Substitutions in a nanobody directed at a flavin reductase family protein

The surface considered here lies on a flavin reductase family protein from Sporomusa, and the sequence used may be one domain of it. Its centre was a loop running from Phe94 to Lys103, in which Tyr98 and Leu101 offered hydrophobic surface, Glu100 a negative charge and Lys103 a positive one. Beside it stood a helical stretch with Ile56, Lys59, Glu60 and Asn61, and strand residues Asp22, Phe63 and Lys117.

Target sequence: MNKVKVPNRPFGPFPTILAGADVMGKPNYVTVGACGVVSLQPVLYISLKSTHYTTIGVKENGFFSVNIPSADMVQKTDYCGVVSGKTTDKSKLFTAFYDELGKAPMISECPMNMLCKVIQRHAYI

The binder was a nanobody of 120 residues, numbered sequentially along the chain shown rather than by an antibody scheme.

Starting nanobody: QVQLQESGGGLVQPGGSLRLSCAASGSTSSDYSFGWYRQTPGNQRELVATISSSGRTLYADSLKGRFTISRENAENTVYLQMNSLKPEDTAIYYCKYILRKKGEPPPIYWGQGTQVTVSS

Folding the sequences together gives this model.
């Protein structure tokens, strides 16, 4: 079996998800390629840049959503990854729904949604 | 169009208590949740407590046992009872009001804020 050295980037088959949080009173979303399971308690992680508009909402509320898009959502999912909610209002791209306490916006069009409480944040940049 | 009126802020000594209130007017829906947030100088706004239409509550971990959120549905009003106040509780406190459930982006309303000052 032959091995090939690849570029120094963590690149592999990672699920692409839409992370959601309220920012400035509106639903906002960002496309995230870094999501995974930490433990079966359960704990998962997502990775957001400290400068992402969505990160403001995550810090403010202590919650975020993880929304698994279907294949027919590829254009909107790509759009959320290339534009910032700071310059573009993303609140109407999807039909938002909330739990009883209004923790974070979830996306009705997505086949799967997870509502997540922030338990720890690690800054790497 | 919903309007929020906050009251009850002010100056208090450490160890003291305050009761904040937030009254919503202009509302037409029955499915509302309320929240209290605060903003300390130099920091972004943070969650204090939320309460649902059914009475379920959530508190920020750092505030458990000192603050109590409650609501009066007949008056469309939410309260925050703040006990054992500390200087680090000094902040502008904001009321948040969320109207909608599943099916559309819910309108979210914020009050103008009320100052709470705990002088050491």
């Amino acid at each position: 079996m032959n091995k090939v050295k690849v570029p120094n980037r963590p690149f592999g088959p990672f699920p692409t998800i839409l992370a959601g949080a309220d920012v400035m009173g509106k639903p906002n979303y960002v496309t995230v390629g870094a999501c995974g399971v930490v433990s079966l308690q359960p704990v998962l992680y997502i990775s957001l840049k400290s400068t992402h508009y969505t990160t403001i909402g995550v810090k403010e509320n202590g919650f975020f959503s993880v929304n698994i898009p279907s294949a027919d959502m590829v254009q909107k999912t790509d759009y959320c990854g290339v534009v910032s909610g700071k310059t573009t209002d993303k609140s109407k791209l999807f039909t938002a729904f909330y739990d009883e306490l209004g923790k974070a916006p979830m996306i009705s069009e997505c086949p799967m949604n997870m509502l997540c409480k922030v338990i720890q944040r690690h800054a790497y940049i | 169009q919903v309007q929020l009126q906050e009251s009850g802020g002010g100056l208090v000594q450490p160890g003291g208590s305050l009761r904040l209130s937030c009254a919503a007017s202009g509302s037409t829906s029955s499915d509302y949740s309320f929240g209290w947030y605060r903003q300390t100088p130099g920091n972004q706004r943070e969650l204090v407590a939320t309460i649902s239409s059914s009475g379920r509550t959530l508190y920020a971990d750092s505030l458990k046992g000192r603050f109590t959120i409650s609501r009066e549905n007949a008056e469309n009003t939410v309260y925050l009872q703040m006990n054992s106040l500390k200087p680090e509780d000094t902040a502008i406190y904001y009321c948040k009001y969320i109207l909608r459930k599943k099916g559309e982006p819910p309108p979210i309303y914020w009050g103008q804020g009320t100052q709470v000052t705990v002088s050491s």

All structures and rankings below came from a structure prediction model; no assay measured binding.

In the starting model, the binder's framework held the helical stretch: Tyr37 and Arg45 met Glu60, Gln44 reached the backbone of Ile56, and Leu47 lay against Asn61. Asp61 formed a salt bridge with the target's Lys117. In CDR2, Ser52, Ser54 and Arg56 all engaged Glu100, while Leu58 sat against Phe63 and Lys103. In CDR3, Lys96 paired with Asp22, and Ile98, Pro106 and Ile108 touched Gly102, Tyr98 and Gly25. Each mutant carried two substitutions on the running best, which at first was the starting nanobody, and replaced it only by ranking better.

1. The mutant L58T + P105K ranked far worse than the running best. Leu58, in CDR2, had covered the target's Phe63 and Lys103, whereas Pro105, in CDR3, had only light contact with Ser91 and Ala96. The mutant's binding pose was not predicted with confidence, so its new contacts are unknown. Threonine's smaller, more polar side chain probably suited Phe63 less well, but the share of each substitution could not be separated.

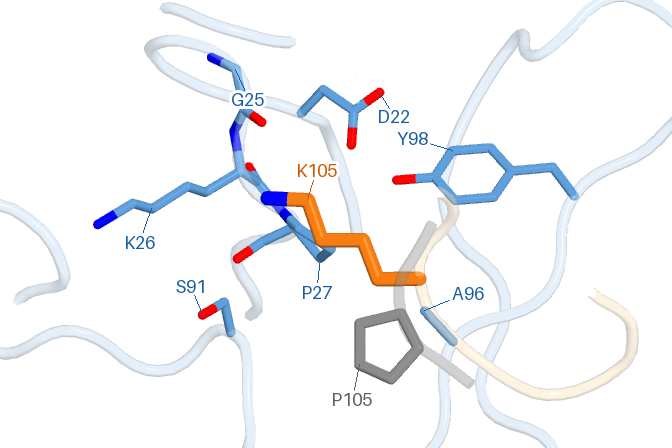
Close-up of P105K laid onto the earlier design's pose, with the old side chain in gray, the new one in orange and target residues including Pro27, Ser91 and Ala96 in blue. In every panel, a dashed line is a polar contact in that particular model; the text goes by what most predictions agree on, which may be fewer bonds.

2. The mutant K101L + I108G was predicted to bind far worse. Both positions lie in CDR3. Lys101 had made no lasting contact with the target, while Ile108 had rested against Gly25. Glycine has no side chain with which to keep that contact, which may have contributed; the model gave no dependable placement to test the idea.

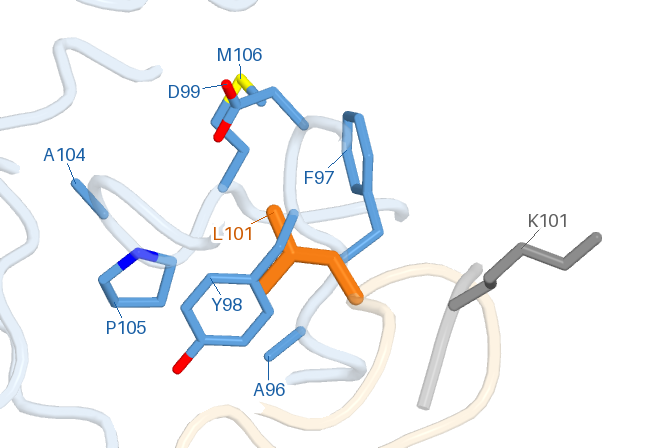
Close-up of K101L laid onto the earlier design's pose, with target residues including Phe97, Tyr98 and Asp99.

3. With S33K + S54H, computed binding went down by a large margin. Ser33, in CDR1, had lightly touched Glu100, Leu101 and Gly102, and Ser54, in CDR2, had hydrogen-bonded to Glu100. A lysine near Glu100 might look favorable by charge, yet the mutant's pose was uncertain, and the earlier contacts do not explain the size of the loss.

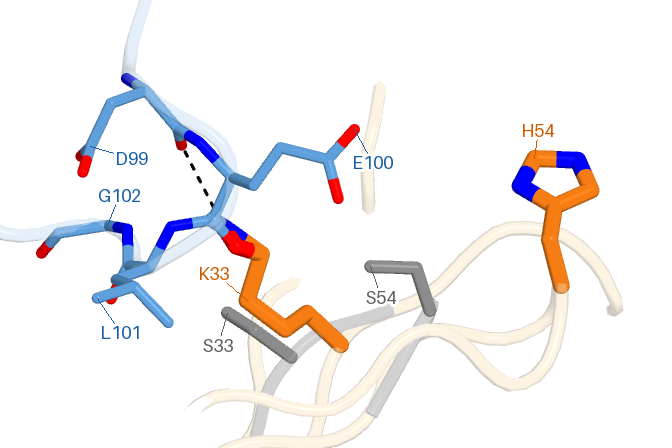
Close-up of S33K and S54H, with target residues Asp99, Glu100, Leu101 and Gly102.

4. The mutant S33L + R56Y ranked far lower than the running best. Arg56, in CDR2, had formed a salt bridge with Glu100, although its positive charge also lay close to Lys103. Tyrosine carries no charge to pair with Glu100, a likely part of the loss. Leucine at position 33 changed at the same time, and no reliable pose showed what either residue did.

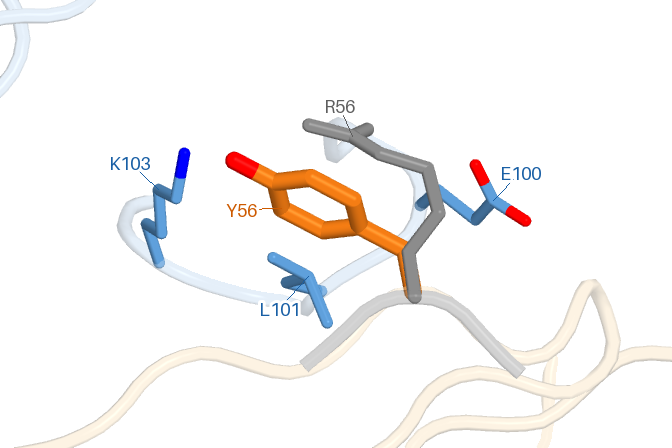
Close-up of R56Y laid onto the earlier design's pose, with target residues Glu100, Leu101 and Lys103.

5. The mutant S33R + G103P was also predicted to bind far worse. Arginine replaced the small Ser33 beside Glu100, Leu101 and Gly102, and proline replaced Gly103, a CDR3 residue without a steady partner on the target. Arginine's bulk may have been hard to fit at position 33, but with the complex poorly resolved this remained a guess.

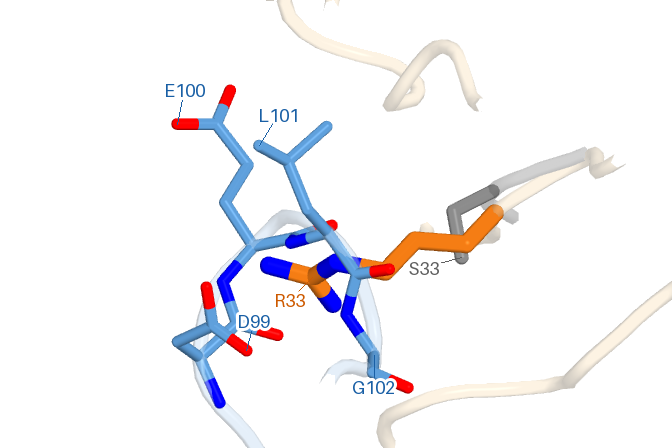
Close-up of S33R laid onto the earlier design's pose, with target residues Asp99, Glu100, Leu101 and Gly102.

6. For L58Q + P105L, computed binding fell far below that of the running best. Glutamine took the place of Leu58 against Phe63 and Lys103, and leucine that of Pro105 near Ser91 and Ala96. The polar glutamine was probably a poorer neighbor for Phe63. Again the new pose could not be trusted, and the two effects stayed entangled.

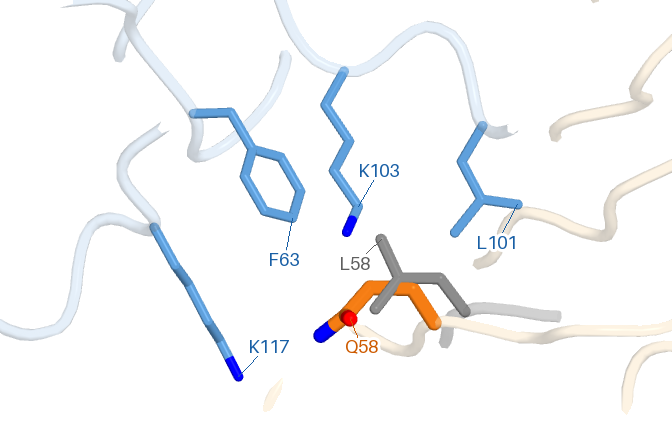
Close-up of L58Q, with target residues Phe63, Leu101, Lys103 and Lys117.

7. The mutant I98V + K102R ranked worse, though not by the widest of margins. Ile98, in CDR3, had lain against Gly102; Lys102 had no steady contact. Valine is hydrophobic but smaller, so it may have filled this spot less completely. Arginine kept the positive charge at position 102, and the uncertain model offered no further explanation.

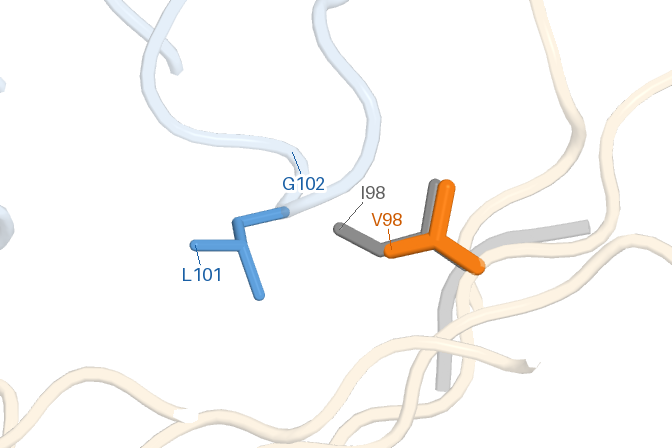
Close-up of I98V, with target residues Leu101 and Gly102.

8. The mutant I51Y + K96R was predicted to bind far worse. Ile51, in CDR2, had grazed Leu101, and Lys96, at the start of CDR3, had formed a salt bridge with Asp22. Arginine preserves the positive charge, so charge alone does not account for the result. The larger tyrosine may have disturbed the fit, but no confident model confirmed it.

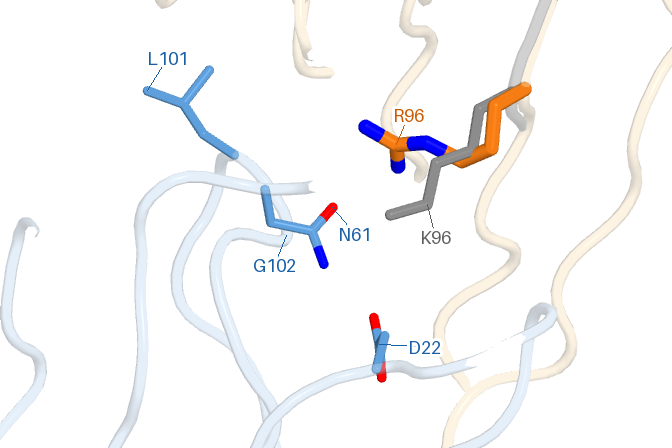
Close-up of K96R laid onto the earlier design's pose, with target residues Asp22, Asn61, Leu101 and Gly102.

9. The mutant R56K + G103Q ranked better and became the running best. Lys56 kept the salt bridge with Glu100 and also lay against Leu101, while the close approach of like charge to Lys103 disappeared. That relief may have helped. Gln103, like the glycine before it, found no steady partner, and Ile98 lost its contact with Gly102. The pair was carried forward together, so neither substitution can claim the gain.

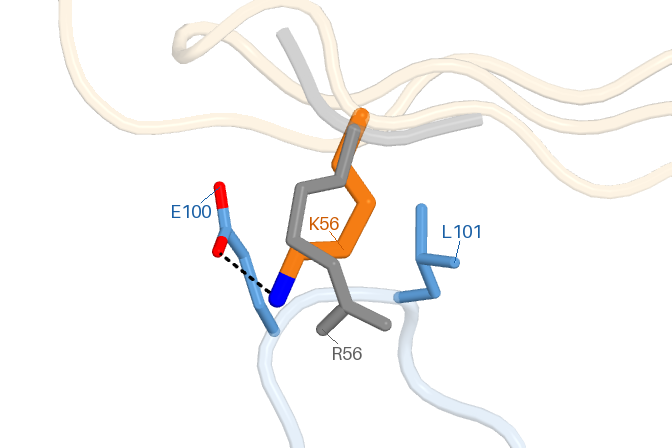
Close-up of R56K, with target residues Glu100 and Leu101.

10. The mutant S33V + P105S ranked far better than the running best and replaced it. Val33 now rested against Leu101, which Ser33 had merely grazed. Pro105 had sat against Pro27; Ser105 instead hydrogen-bonded to Ala96 through its own backbone, and its side chain bonded to the backbone of Ala96. Ile98 regained Gly102, while Arg100 lost its packing with Glu100. A modest hydrophobic side chain facing Leu101 and a small polar one beside Ala96 plausibly both helped, but they were not tested apart.

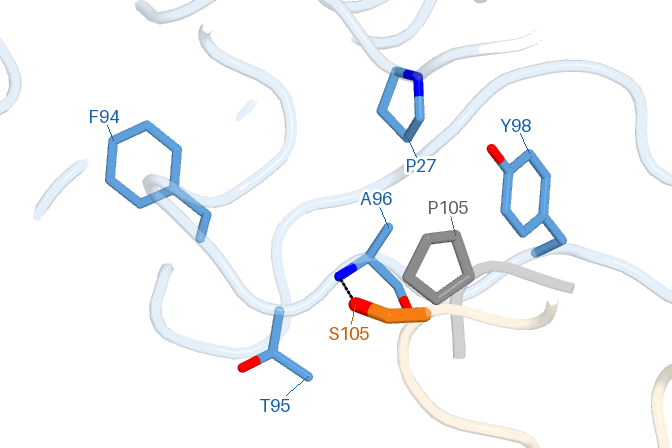
Close-up of P105S, with target residues Pro27, Phe94, Thr95, Ala96 and Tyr98.

11. With T50D + I98M, computed binding went down. Yet the contacts looked richer: Asp50, in CDR2, formed a salt bridge with Lys103, where Thr50 had only skimmed Leu101, and Met98 touched Tyr98 as well as Gly102. Ile108 also regained Gly25. The contacts therefore do not explain the lower rank, and the running best was kept.

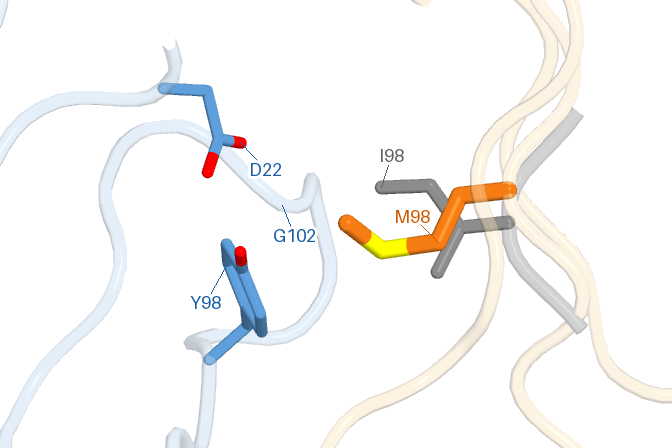
Close-up of I98M, with target residues Asp22, Tyr98 and Gly102.

12. The mutant S52G + Q103Y ranked level with the running best, which was retained. Gly52 gave up the hydrogen bond from Ser52 to Glu100, and Tyr103 had only slight contact with Thr95. Elsewhere, Arg45 lost its salt bridge with Glu60 and Ile98 its contact with Gly102, while Val33 reached Gly102, the side chain of Thr50 bonded to the backbone of Leu101, and Leu58 met Leu101. These gains may have offset the losses.

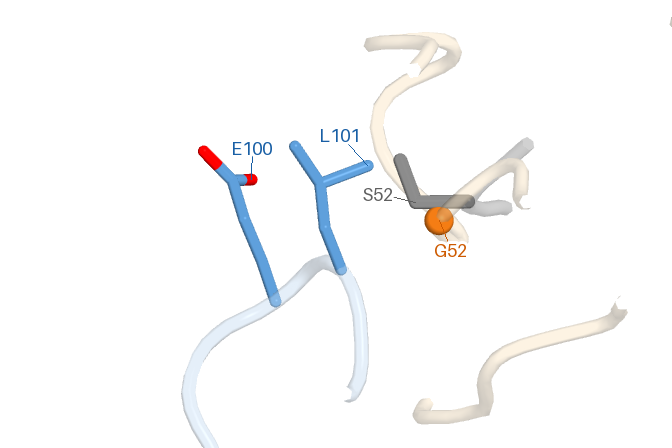
Close-up of S52G, with target residues Glu100 and Leu101.

13. The mutant S54T + I98P was predicted to bind far worse. Thr54 kept the hydrogen bond to Glu100, but Pro98 lost the contact with Gly102. Other parts of CDR3 shifted: Ser105 lost its backbone bond to Ala96 and Glu104 its contact with Thr95, although Lys102 gained Thr95 and Phe97. The loss of isoleucine's hydrophobic contact may have mattered, but the pair does not prove it.

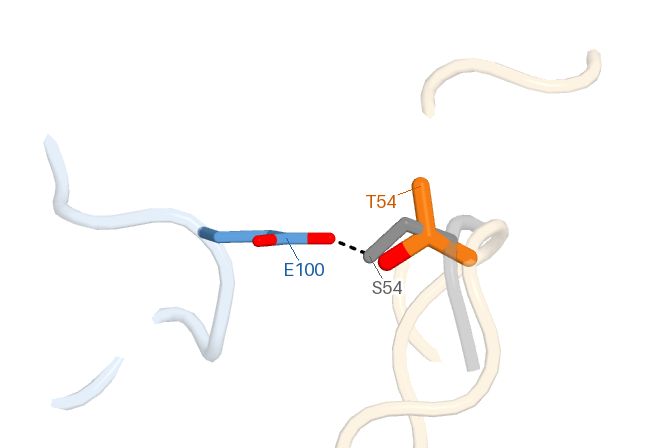
Close-up of S54T, with target residue Glu100.

14. The mutant L58I + S105K ranked far worse. Isoleucine is about as hydrophobic as the Leu58 that covered Phe63 and Lys103, so polarity offers no explanation there. Lysine replaced the small Ser105 that had bonded to Ala96, and its length and charge may have been unwelcome. The complex was not confidently placed, leaving this untested.

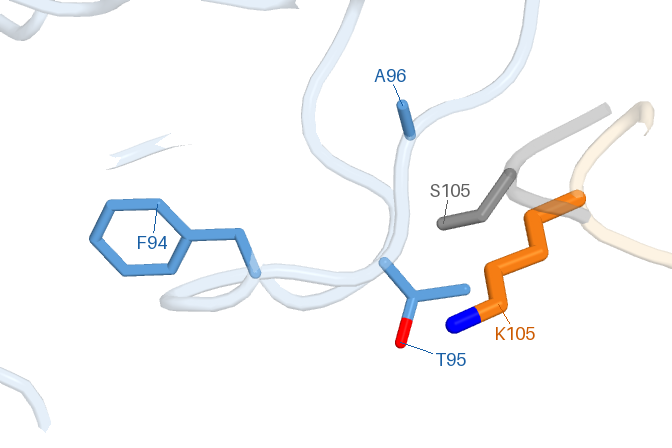
Close-up of S105K, with target residues Phe94, Thr95 and Ala96.

15. Computed binding dropped sharply for R100F + E104F. In the running best, the side chain of Arg100 had bonded to the backbone of Tyr98 and Asp99, and Glu104 had lain against Thr95, all within reach of CDR3. Phenylalanine's side chain cannot form such hydrogen bonds, a probable cost at position 100. The mutant's own pose was unreliable.

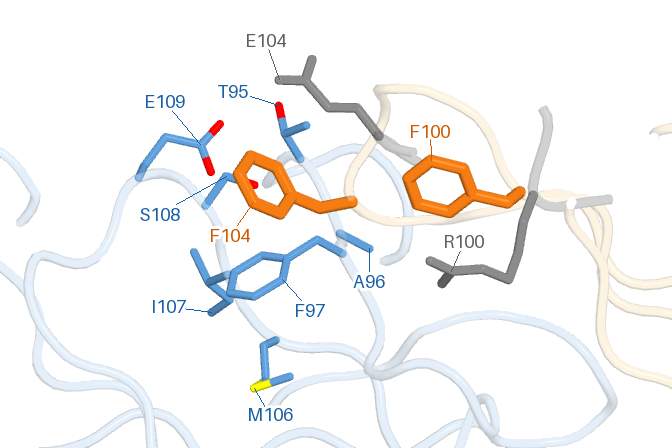
Close-up of R100F and E104F laid onto the earlier design's pose, with target residues including Thr95, Ala96 and Phe97.

16. The mutant S52T + L58F ranked worse than the running best. Thr52 touched Glu100 and Leu101 but lost the hydrogen bond to Glu100. Phe58 kept Phe63 and lost Lys103, and Lys56 no longer lay against Glu100. The bulkier side chains perhaps fitted less well, though their effects were not separated.

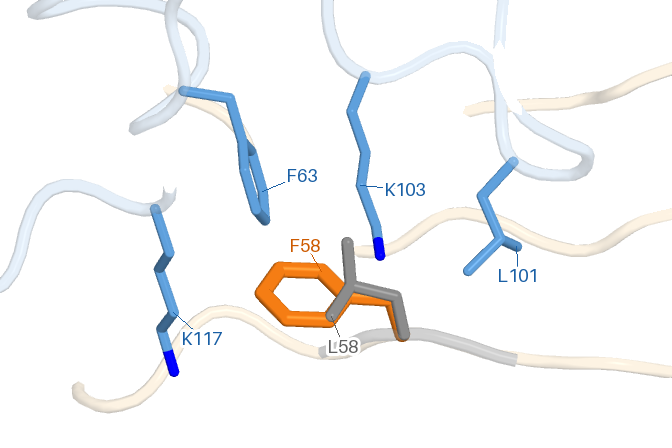
Close-up of L58F, with target residues Phe63, Leu101, Lys103 and Lys117.

17. The mutant L58D + S105W was predicted to bind worse, and the running best stood. Asp58 formed a salt bridge with Lys117 and touched Lys103, but gave up Phe63. Trp105 spread over Pro27, Ser91 and Lys92 and lost both bonds to Ala96. Ile98 also left Gly102, and Glu104 left Thr95. The new contacts apparently did not repay those lost.

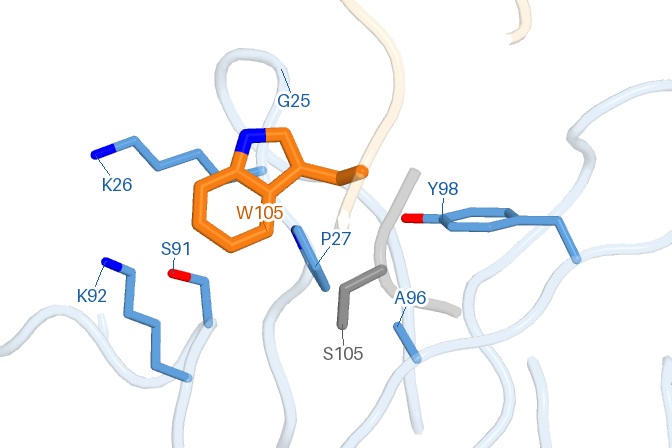
Close-up of S105W, with target residues including Pro27, Ser91, Lys92 and Ala96.

The overall best was thus the mutant from trial 10, carrying S33V + R56K + G103Q + P105S relative to the start. It ranked far better than the starting nanobody, and its predicted interface was held with moderate confidence.

Final nanobody: QVQLQESGGGLVQPGGSLRLSCAASGSTSSDYVFGWYRQTPGNQRELVATISSSGKTLYADSLKGRFTISRENAENTVYLQMNSLKPEDTAIYYCKYILRKKQESPPIYWGQGTQVTVSS

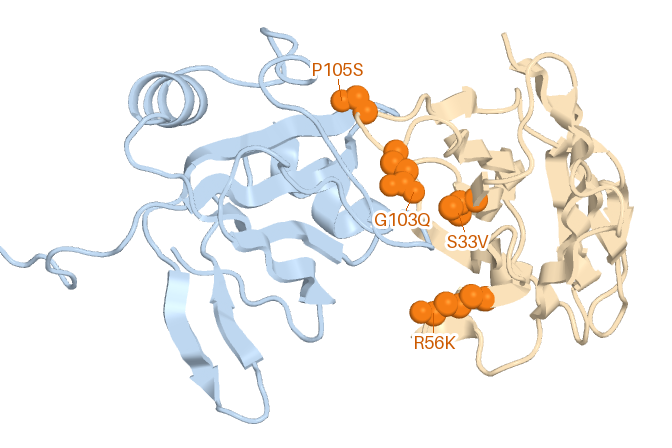
The whole final complex, with the target in pale blue, the binder in pale orange and the side chains that differ from the start as orange spheres.

What this target wants from a binder

The predictions favored a modest hydrophobic residue at position 33, where valine met Leu101; leucine, lysine and arginine there all belonged to losing pairs. At position 56 they favored lysine facing Glu100 and Leu101, whereas the uncharged tyrosine appeared in a mutant that ranked far worse. At position 105 they favored a small polar serine bonded to Ala96. Lysine, leucine and tryptophan fared poorly there, but always alongside a change at Leu58.

Leu58 itself seemed best kept against Phe63 and Lys103: threonine, glutamine, isoleucine, phenylalanine and aspartate all came with lower ranks, though never alone. Ile98 likewise outranked the pairs containing valine, methionine or proline. Arg100, bonded to the backbone of Tyr98 and Asp99, and Glu104, beside Thr95, were best left in place, since replacing both with phenylalanine was costly. Position 103 accepted glutamine and, with S52G, tyrosine, so it appeared less demanding, although proline came in a losing pair.

The framework contacts of Tyr37, Gln44, Arg45 and Leu47 with the helical stretch, and of Asp61 with Lys117, persisted in the final model but were never varied, so their importance remains an inference. Overall, the predictions favored charge complementary to Glu100 and Glu60, compact hydrophobic contacts at Leu101 and Phe63, and small polar contact at Ala96. They advised against bulk at positions 33 and 105, and against counting new contacts as proof of better binding.